Our target is a LAGLIDADG homing endonuclease domain-containing protein from Acidiplasma, and the chain we use may be just one domain of it.

Target sequence: MKGSIYRKRYILAYSENGDELDKYLFYSMGIKRKYRYKNYRIYLANQFNRNNVIKKIEYHGGRVEYVSGTLKKCKKILGSEIIKTLN

We begin with a minibinder of 84 residues: HIDKRQLKKVILKLFEVVPEDVASIPELKDIIFSAMRELGVSGRQRRNFRRLFDQVKRRNRGKGIEPFDFFAQNILALIRAALQ

Backbone model:
Amino acid sequence: MKGSIYRKRYILAYSENGDELDKYLFYSMGIKRKYRYKNYRIYLANQFNRNNVIKKIEYHGGRVEYVSGTLKKCKKILGSEIIKTLN
Amino acid sequence: HIDKRQLKKVILKLFEVVPEDVASIPELKDIIFSAMRELGVSGRQRRNFRRLFDQVKRRNRGKGIEPFDFFAQNILALIRAALQ
Repeated sequence: MKGSIYRKRYILAYSENGDELDKYLFYSMGIKRKYRYKNYRIYLANQFNRNNVIKKIEYHGGRVEYVSGTLKKCKKILGSEIIKTLN
Repeated sequence: HIDKRQLKKVILKLFEVVPEDVASIPELKDIIFSAMRELGVSGRQRRNFRRLFDQVKRRNRGKGIEPFDFFAQNILALIRAALQ
């Protein structure tokens, strides 16, 4: 695939079974987890497989909270969600 | 009563600077303390953080907890208490 440009798509997801979701996405699609905090996970996809990764997350009981081209933006959304739970 | 804007700023900064593969709990403490200083958290509140962090660290001594897991389990309570 020389000359093809992959654009990063970071997917912030919530799952009560995040460790199982990590394994499922890795073994089924080779998708690596790039961050975790409590029940939140951030996965790295690209523009070509993003929708399939989202479908598999949701099929496996996860909820997609945000998608971004940068890890930093996903972490920012995660932080905002965590702050909401302090009350 | 806690300043929620300050709490949010600290938490967001910590998610930015604390890597999942942080090598040790002492390194984690230094990263967090440096972030609090950069954000202008008062010397008193930073000293409170250090004291509270060390108390929680002692309670977890010998348990073999991974540094990032220690961070994830304790950080909200630690920062919330330190900023009071």

The site has two parts. A strand and its flanking loops, from Arg33 to Lys38, mix positive charges with the rings of Tyr35 and Tyr37. A helical stretch offers Lys75 and Lys76, then a largely nonpolar surface of Leu78, Gly79, Ile82, Ile83 and Leu86. The binder meets them with its first helix, the following loop and its fourth helix.

Every structure and outcome here is a computational prediction, and none comes from an experiment. Each step makes substitutions in the binder and compares the result with the baseline, the best design so far.

## Step 1

We open with K4Q+L7D+F15M+D69Y. Binder Lys4 grazes target Asn87, Leu7 rests on Leu86, and Asp69 forms a salt bridge with Arg36. Phe15 lies against the target's Tyr37, Leu78, Gly79 and Ile82.

The variant is predicted to bind far worse, with no reliable placement on the target. It puts a charge against a leucine, removes an aromatic ring and gives up a salt bridge, and any of these could be responsible.

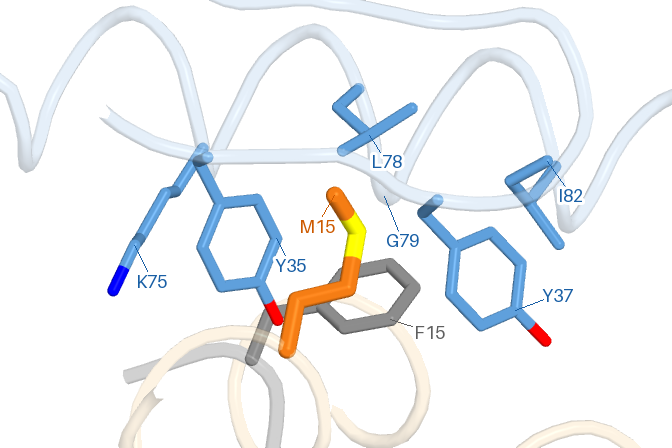
F15M is laid onto the baseline pose near target Tyr37, Leu78, Gly79 and Ile82, with the old side chain gray, the new one orange and the target blue. Each close-up shows one of several predicted models, with close polar atoms joined by dashes; a bond that most other predictions lack is treated as absent in the text.

## Step 2

In D69R+L76V, binder Asp69 gives up its pairing with Arg36, and we shorten Leu76, which touches target Ile82 and Leu86.

Predicted binding is reduced, and the pose is uncertain. An arginine facing an arginine suggests repulsion, though the valine may contribute.

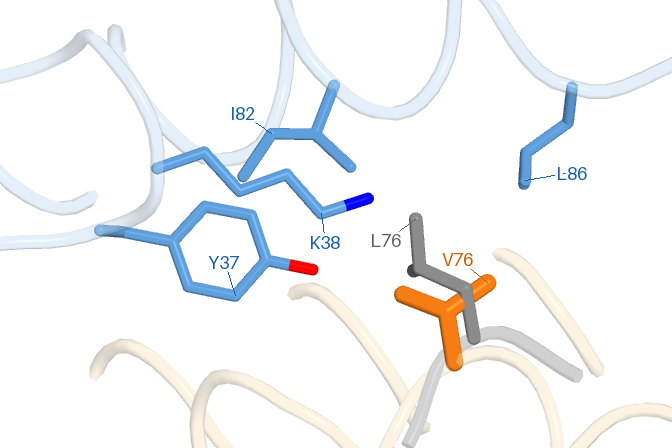
L76V is shown with target Tyr37, Lys38, Ile82 and Leu86.

## Step 3

L12A+L76F shrinks binder Leu12, which lies over target Lys76 and Gly79, and enlarges Leu76 beside Ile82 and Leu86.

Predicted affinity is much lower, with no trustworthy pose. Alanine may leave a gap over the glycine, or phenylalanine may crowd its neighbors.

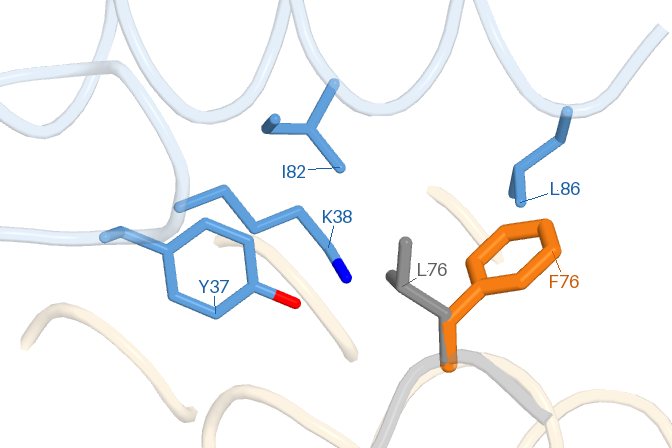
L76F is laid onto the baseline pose near target Tyr37, Lys38, Ile82 and Leu86.

## Step 4

Next is E20Q+L52I+F68I+L76D. Binder Glu20 forms salt bridges with target Arg33 and Arg36, Phe68 leans on Tyr35 and Arg36, and Leu76 meets Ile82 and Leu86. Leu52, in the third helix, has no lasting target contact.

This design is predicted to bind better and becomes the baseline. Gln20 lies along target Lys34, Tyr35 and Arg36 and hydrogen-bonds to the Arg36 backbone. Ile68 keeps Tyr35, Asp76 only brushes Leu86, and Ile52 stays clear of the target. Binder Lys4 gains a hydrogen bond to the Asn87 backbone, and the Val18 backbone gains one to Lys75, while Leu12 loses touch with Lys76.

Glutamine's amide can donate a hydrogen bond as well as accept one, which may suit an exposed strand. Still, the credit belongs to the whole set.

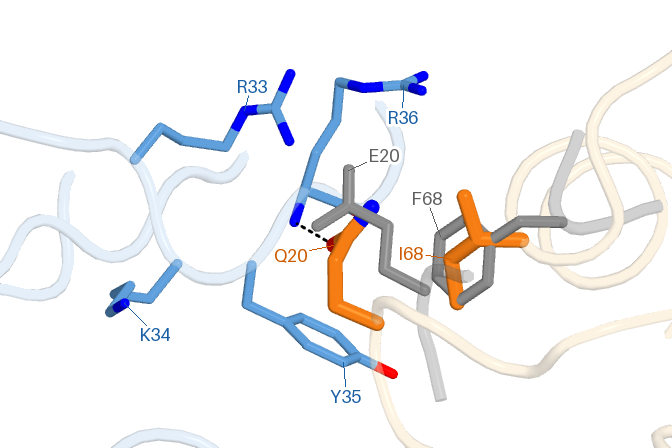
E20Q and F68I are shown beside target Arg33, Lys34, Tyr35 and Arg36.

## Step 5

P19M+F71I alters the binder's loop proline, which skims target Tyr35 and Lys75, and Phe71, which sits against Tyr37.

Predicted binding is sharply reduced, and no dependable complex emerges. Losing proline may loosen the loop, and isoleucine may cover the tyrosine less well than a ring does.

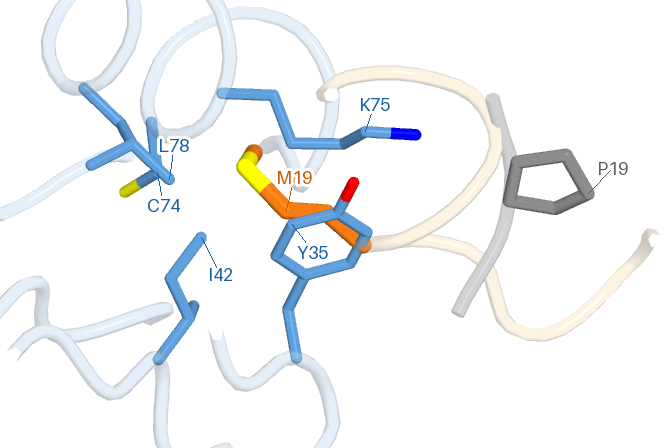
P19M is laid onto the baseline pose near target Tyr35, Lys75 and Leu78.

## Step 6

Now we try H1S+K8E+P19D+Q20D. Binder His1 makes no steady contact, Lys8 lies on target Ile83, Pro19 is at the edge of Tyr35 and Lys75, and Gln20 follows the strand.

The variant is predicted to bind worse. Asp19 does form a salt bridge with Lys75, Glu8 still touches Ile83, and binder Arg80 settles against Leu86. But Asp20 retains only Tyr35 and loses the hydrogen bond to the Arg36 backbone. That loss may outweigh the new charge pair.

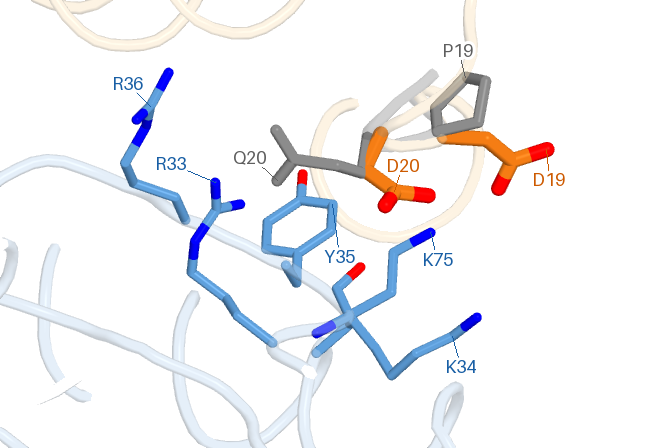
Q20D and P19D are shown with target Arg33 through Arg36 and Lys75.

## Step 7

Consider K8E+V18Y+F71Y+D76W. Binder Lys8 contacts target Ile83, the Val18 backbone hydrogen-bonds to Tyr35 and Lys75, Phe71 meets Tyr37, and Asp76 is just within reach of Leu86.

Predicted affinity is far lower, and the binder's position is unresolved. Glu8 was compatible with a pose in step 6, so we might suspect the added bulk at the other positions.

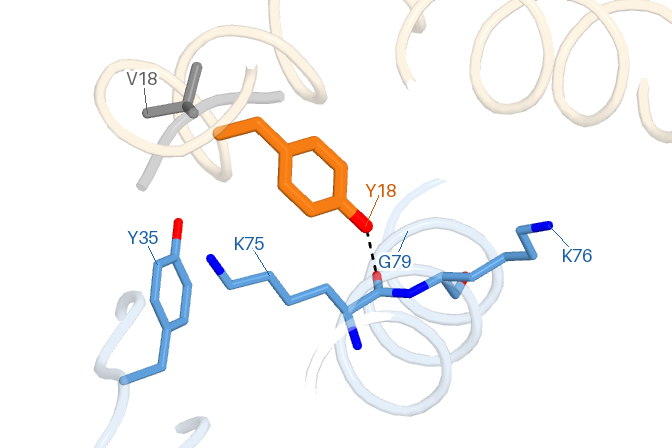
V18Y is shown near target Tyr35, Lys75, Lys76 and Gly79.

## Step 8

R5K+P19D changes binder Arg5, which has no regular target contact, and Pro19, lightly touching target Tyr35 and Lys75.

Binding is predicted to be much worse, without a credible pose. Every variant replacing Pro19 has lost ground, perhaps because its ring shapes the loop. The contacts don't explain why this pair fares worse than step 6.

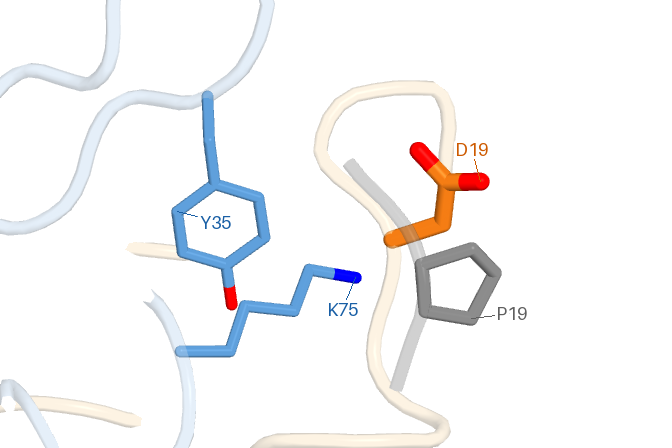
P19D is shown beside target Tyr35 and Lys75.

## Step 9

With K8Q+I68F, we neutralize binder Lys8, over target Ile83, and return Ile68, against Tyr35, to its original phenylalanine.

Predicted binding is greatly reduced, and the placement is unreliable. The starting design accommodated Phe68, so either the ring fits this baseline less well or losing Lys8 is costly.

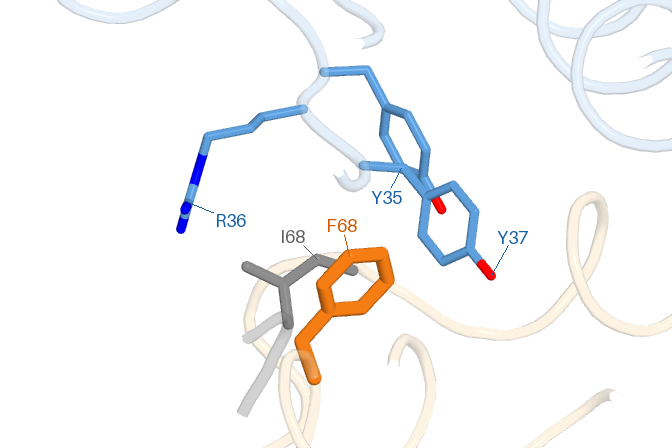
I68F is shown with target Tyr35, Arg36 and Tyr37.

## Step 10

Here we make K4R+L7Y+F15Y+R80K. Binder Lys4 hydrogen-bonds to the target's Asn87 backbone, Leu7 touches Leu86, and Arg80 grazes both target residues. Phe15 nestles among Tyr37, Leu78, Gly79 and Ile82.

The design is predicted to bind far worse and finds no convincing pose. Both tyrosines bring hydroxyls to largely nonpolar surroundings, a plausible cost that we can't separate from the other substitutions.

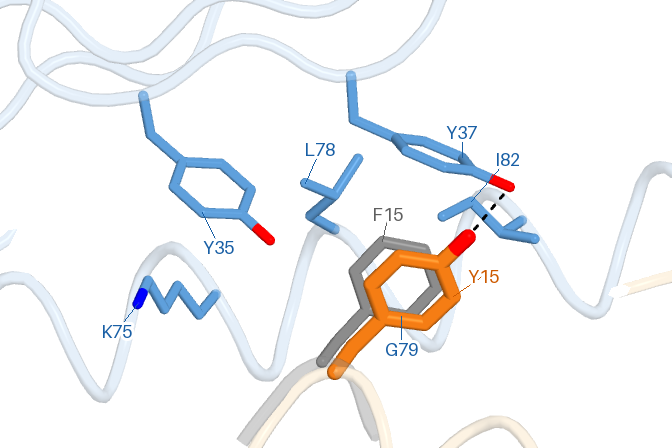
F15Y is shown among target Tyr37, Leu78, Gly79 and Ile82.

## Step 11

We turn to L12M+E16Q+A72K+I75V. Binder Leu12 covers target Gly79, and Glu16 lightly meets Lys72 and Lys75. Ala72 sits against Tyr37, which Ile75 only brushes.

Predicted affinity is lower. Met12 spreads over target Lys76, Gly79, Ser80 and Ile83, Gln16 touches Lys76, and binder Lys72 and Val75 remain by Tyr37. Binder Lys8 reaches Leu86 and Asn87, and Asp76 pairs with Lys38. However, Phe71 leaves Tyr37, Gln20 leaves Lys34, and Lys4 loses its hydrogen bond.

The new contacts apparently fail to repay those losses. The binder also becomes more positive, which may be unwelcome at a site rich in lysine and arginine.

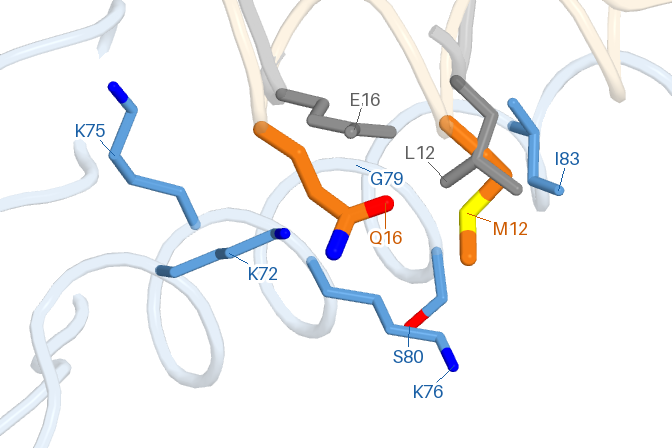
L12M and E16Q are shown along target Lys72, Lys75, Lys76, Gly79, Ser80 and Ile83.

## Step 12

E16N+Q20M replaces binder Glu16, near target Lys72 and Lys75, and Gln20, with its hydrogen bond to the Arg36 backbone.

The prediction is for much worse binding, with the pose in doubt. Methionine has roughly glutamine's reach but lacks its amide, and Asn16 removes a negative charge near the lysines.

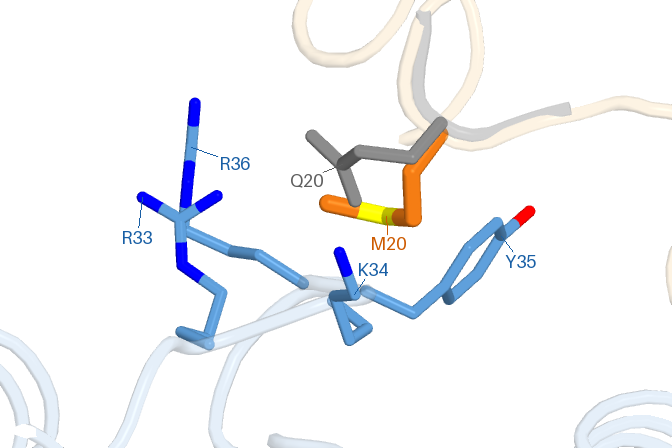
Q20M is laid onto the baseline pose beside target Arg33 through Arg36.

## Step 13

Q20M+D69G changes two binder residues that both engage target Arg36: Gln20 at its backbone and Asp69 through a salt bridge.

Predicted binding is heavily reduced, and no clear pose forms. Met20 is shared with step 12, which hints that the amide matters. Glycine also removes the salt bridge and may weaken the fourth helix.

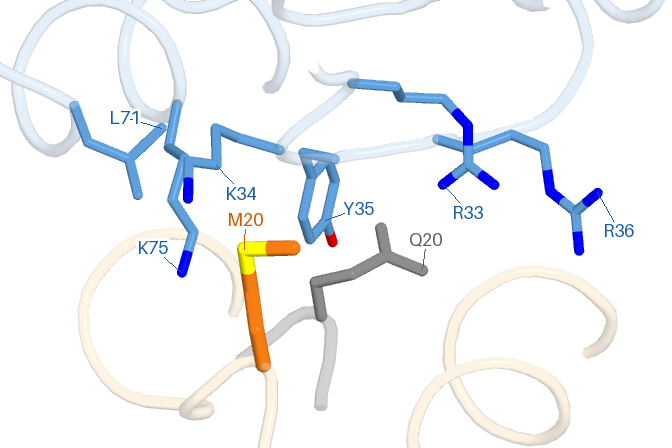
Q20M is shown with target Arg33 through Arg36, Leu71 and Lys75.

## Step 14

In L7T+K8I, we replace neighbors on the binder's first helix, Leu7 against target Leu86 and Lys8 against Ile83.

This variant's predicted affinity is much lower, with no secure placement. Both new side chains are shorter and branch close to the backbone, so they may reach the target poorly and suit the helix less.

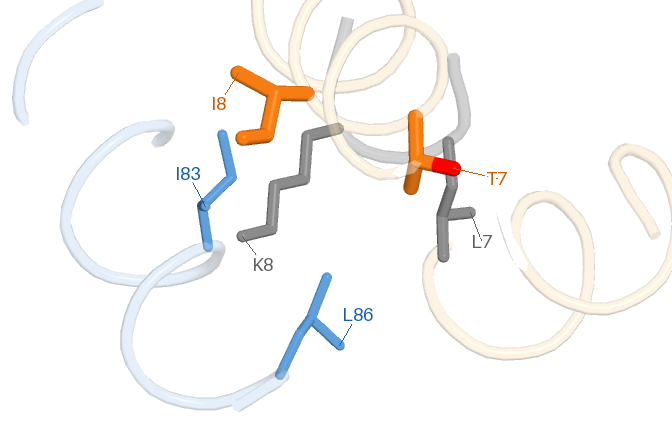
K8I and L7T are shown beside target Ile83 and Leu86.

## Step 15

F15Y+F71A alters two binder rings that contact target Tyr37, with Phe15 also meeting Leu78, Gly79 and Ile82.

The pair is predicted to bind far worse, and the complex is poorly defined. Alanine probably leaves Tyr37 less covered, while the added hydroxyl may lack room or a partner.

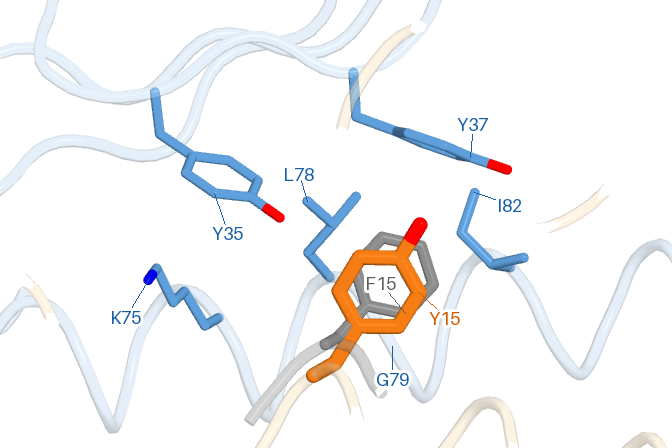
F15Y is shown with target Tyr35, Tyr37, Lys75, Leu78, Gly79 and Ile82.

## Step 16

A23S+Q45M changes binder Ala23, in the loop, and Gln45, in the third helix. Neither has a steady target contact.

Predicted binding is greatly improved, and this becomes the baseline. The new side chains stay off the target too. Yet binder Gln20 adds hydrogen bonds to target Arg33 and the Tyr35 backbone, and Lys8 reaches Leu86, while Lys4 loses its bond to Asn87. The substitutions may settle the loop or the fold, but their own contacts don't explain the gain.

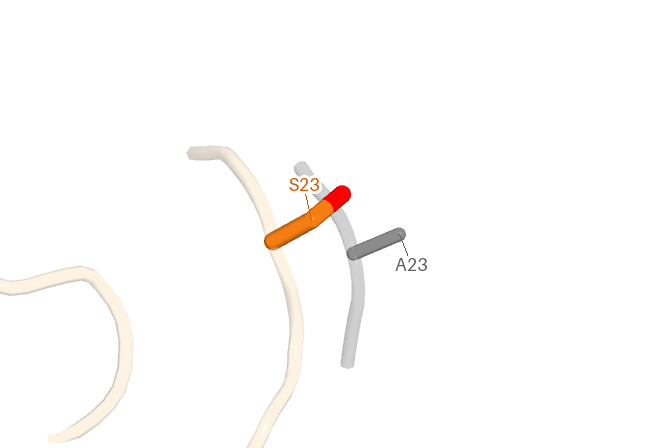
A23S is shown with no target residue close enough to draw.

## What the target favors

The design from step 16 is the best overall. It carries E20Q+A23S+Q45M+L52I+F68I+L76D and is predicted to bind far better than the start, with a confidently modelled interface.

Final sequence: HIDKRQLKKVILKLFEVVPQDVSSIPELKDIIFSAMRELGVSGRMRRNFRRIFDQVKRRNRGKGIEPIDFFAQNIDALIRAALQ

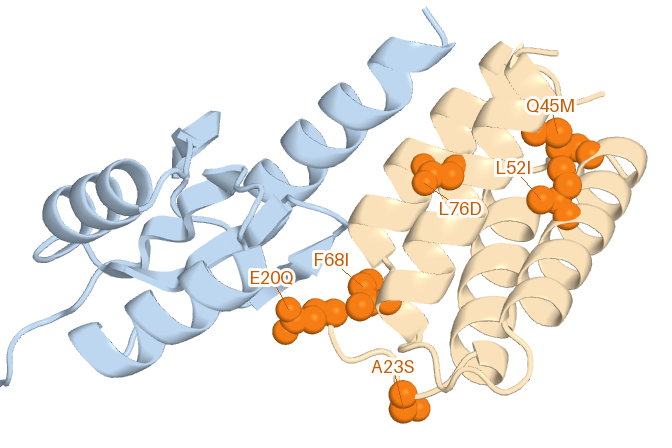
The final complex shows the target in pale blue, the binder in pale orange and the side chains that differ from the start as orange spheres.

Because substitutions always came in groups, the lessons for single positions are inferences. Along the target helix, the predictions favor nonpolar cover: binder Leu7, Ile11, Leu12, Ile79 and Leu83 over Gly79, Ile83 and Leu86, helped by the long side chain of Lys8. Phe15 spans the target's helix and strand, while Phe71, Ala72 and Ile75 surround Tyr37.

Along the strand, they favor well-placed polar groups. Binder Gln20 hydrogen-bonds to target Arg33 and the strand backbone, supported by the Val18 backbone and probably by the rigidity of Pro19. Ile68 rests against target Arg36, Asp69 pairs with that same arginine, and Asp76 pairs with Lys38.

The predictions weigh against replacing either phenylalanine, putting polar groups at position 7, and giving up Pro19, the Gln20 amide or the Asp69 charge. An extra salt bridge need not improve predicted binding, and positions away from the interface, such as 23 and 45, deserve attention too.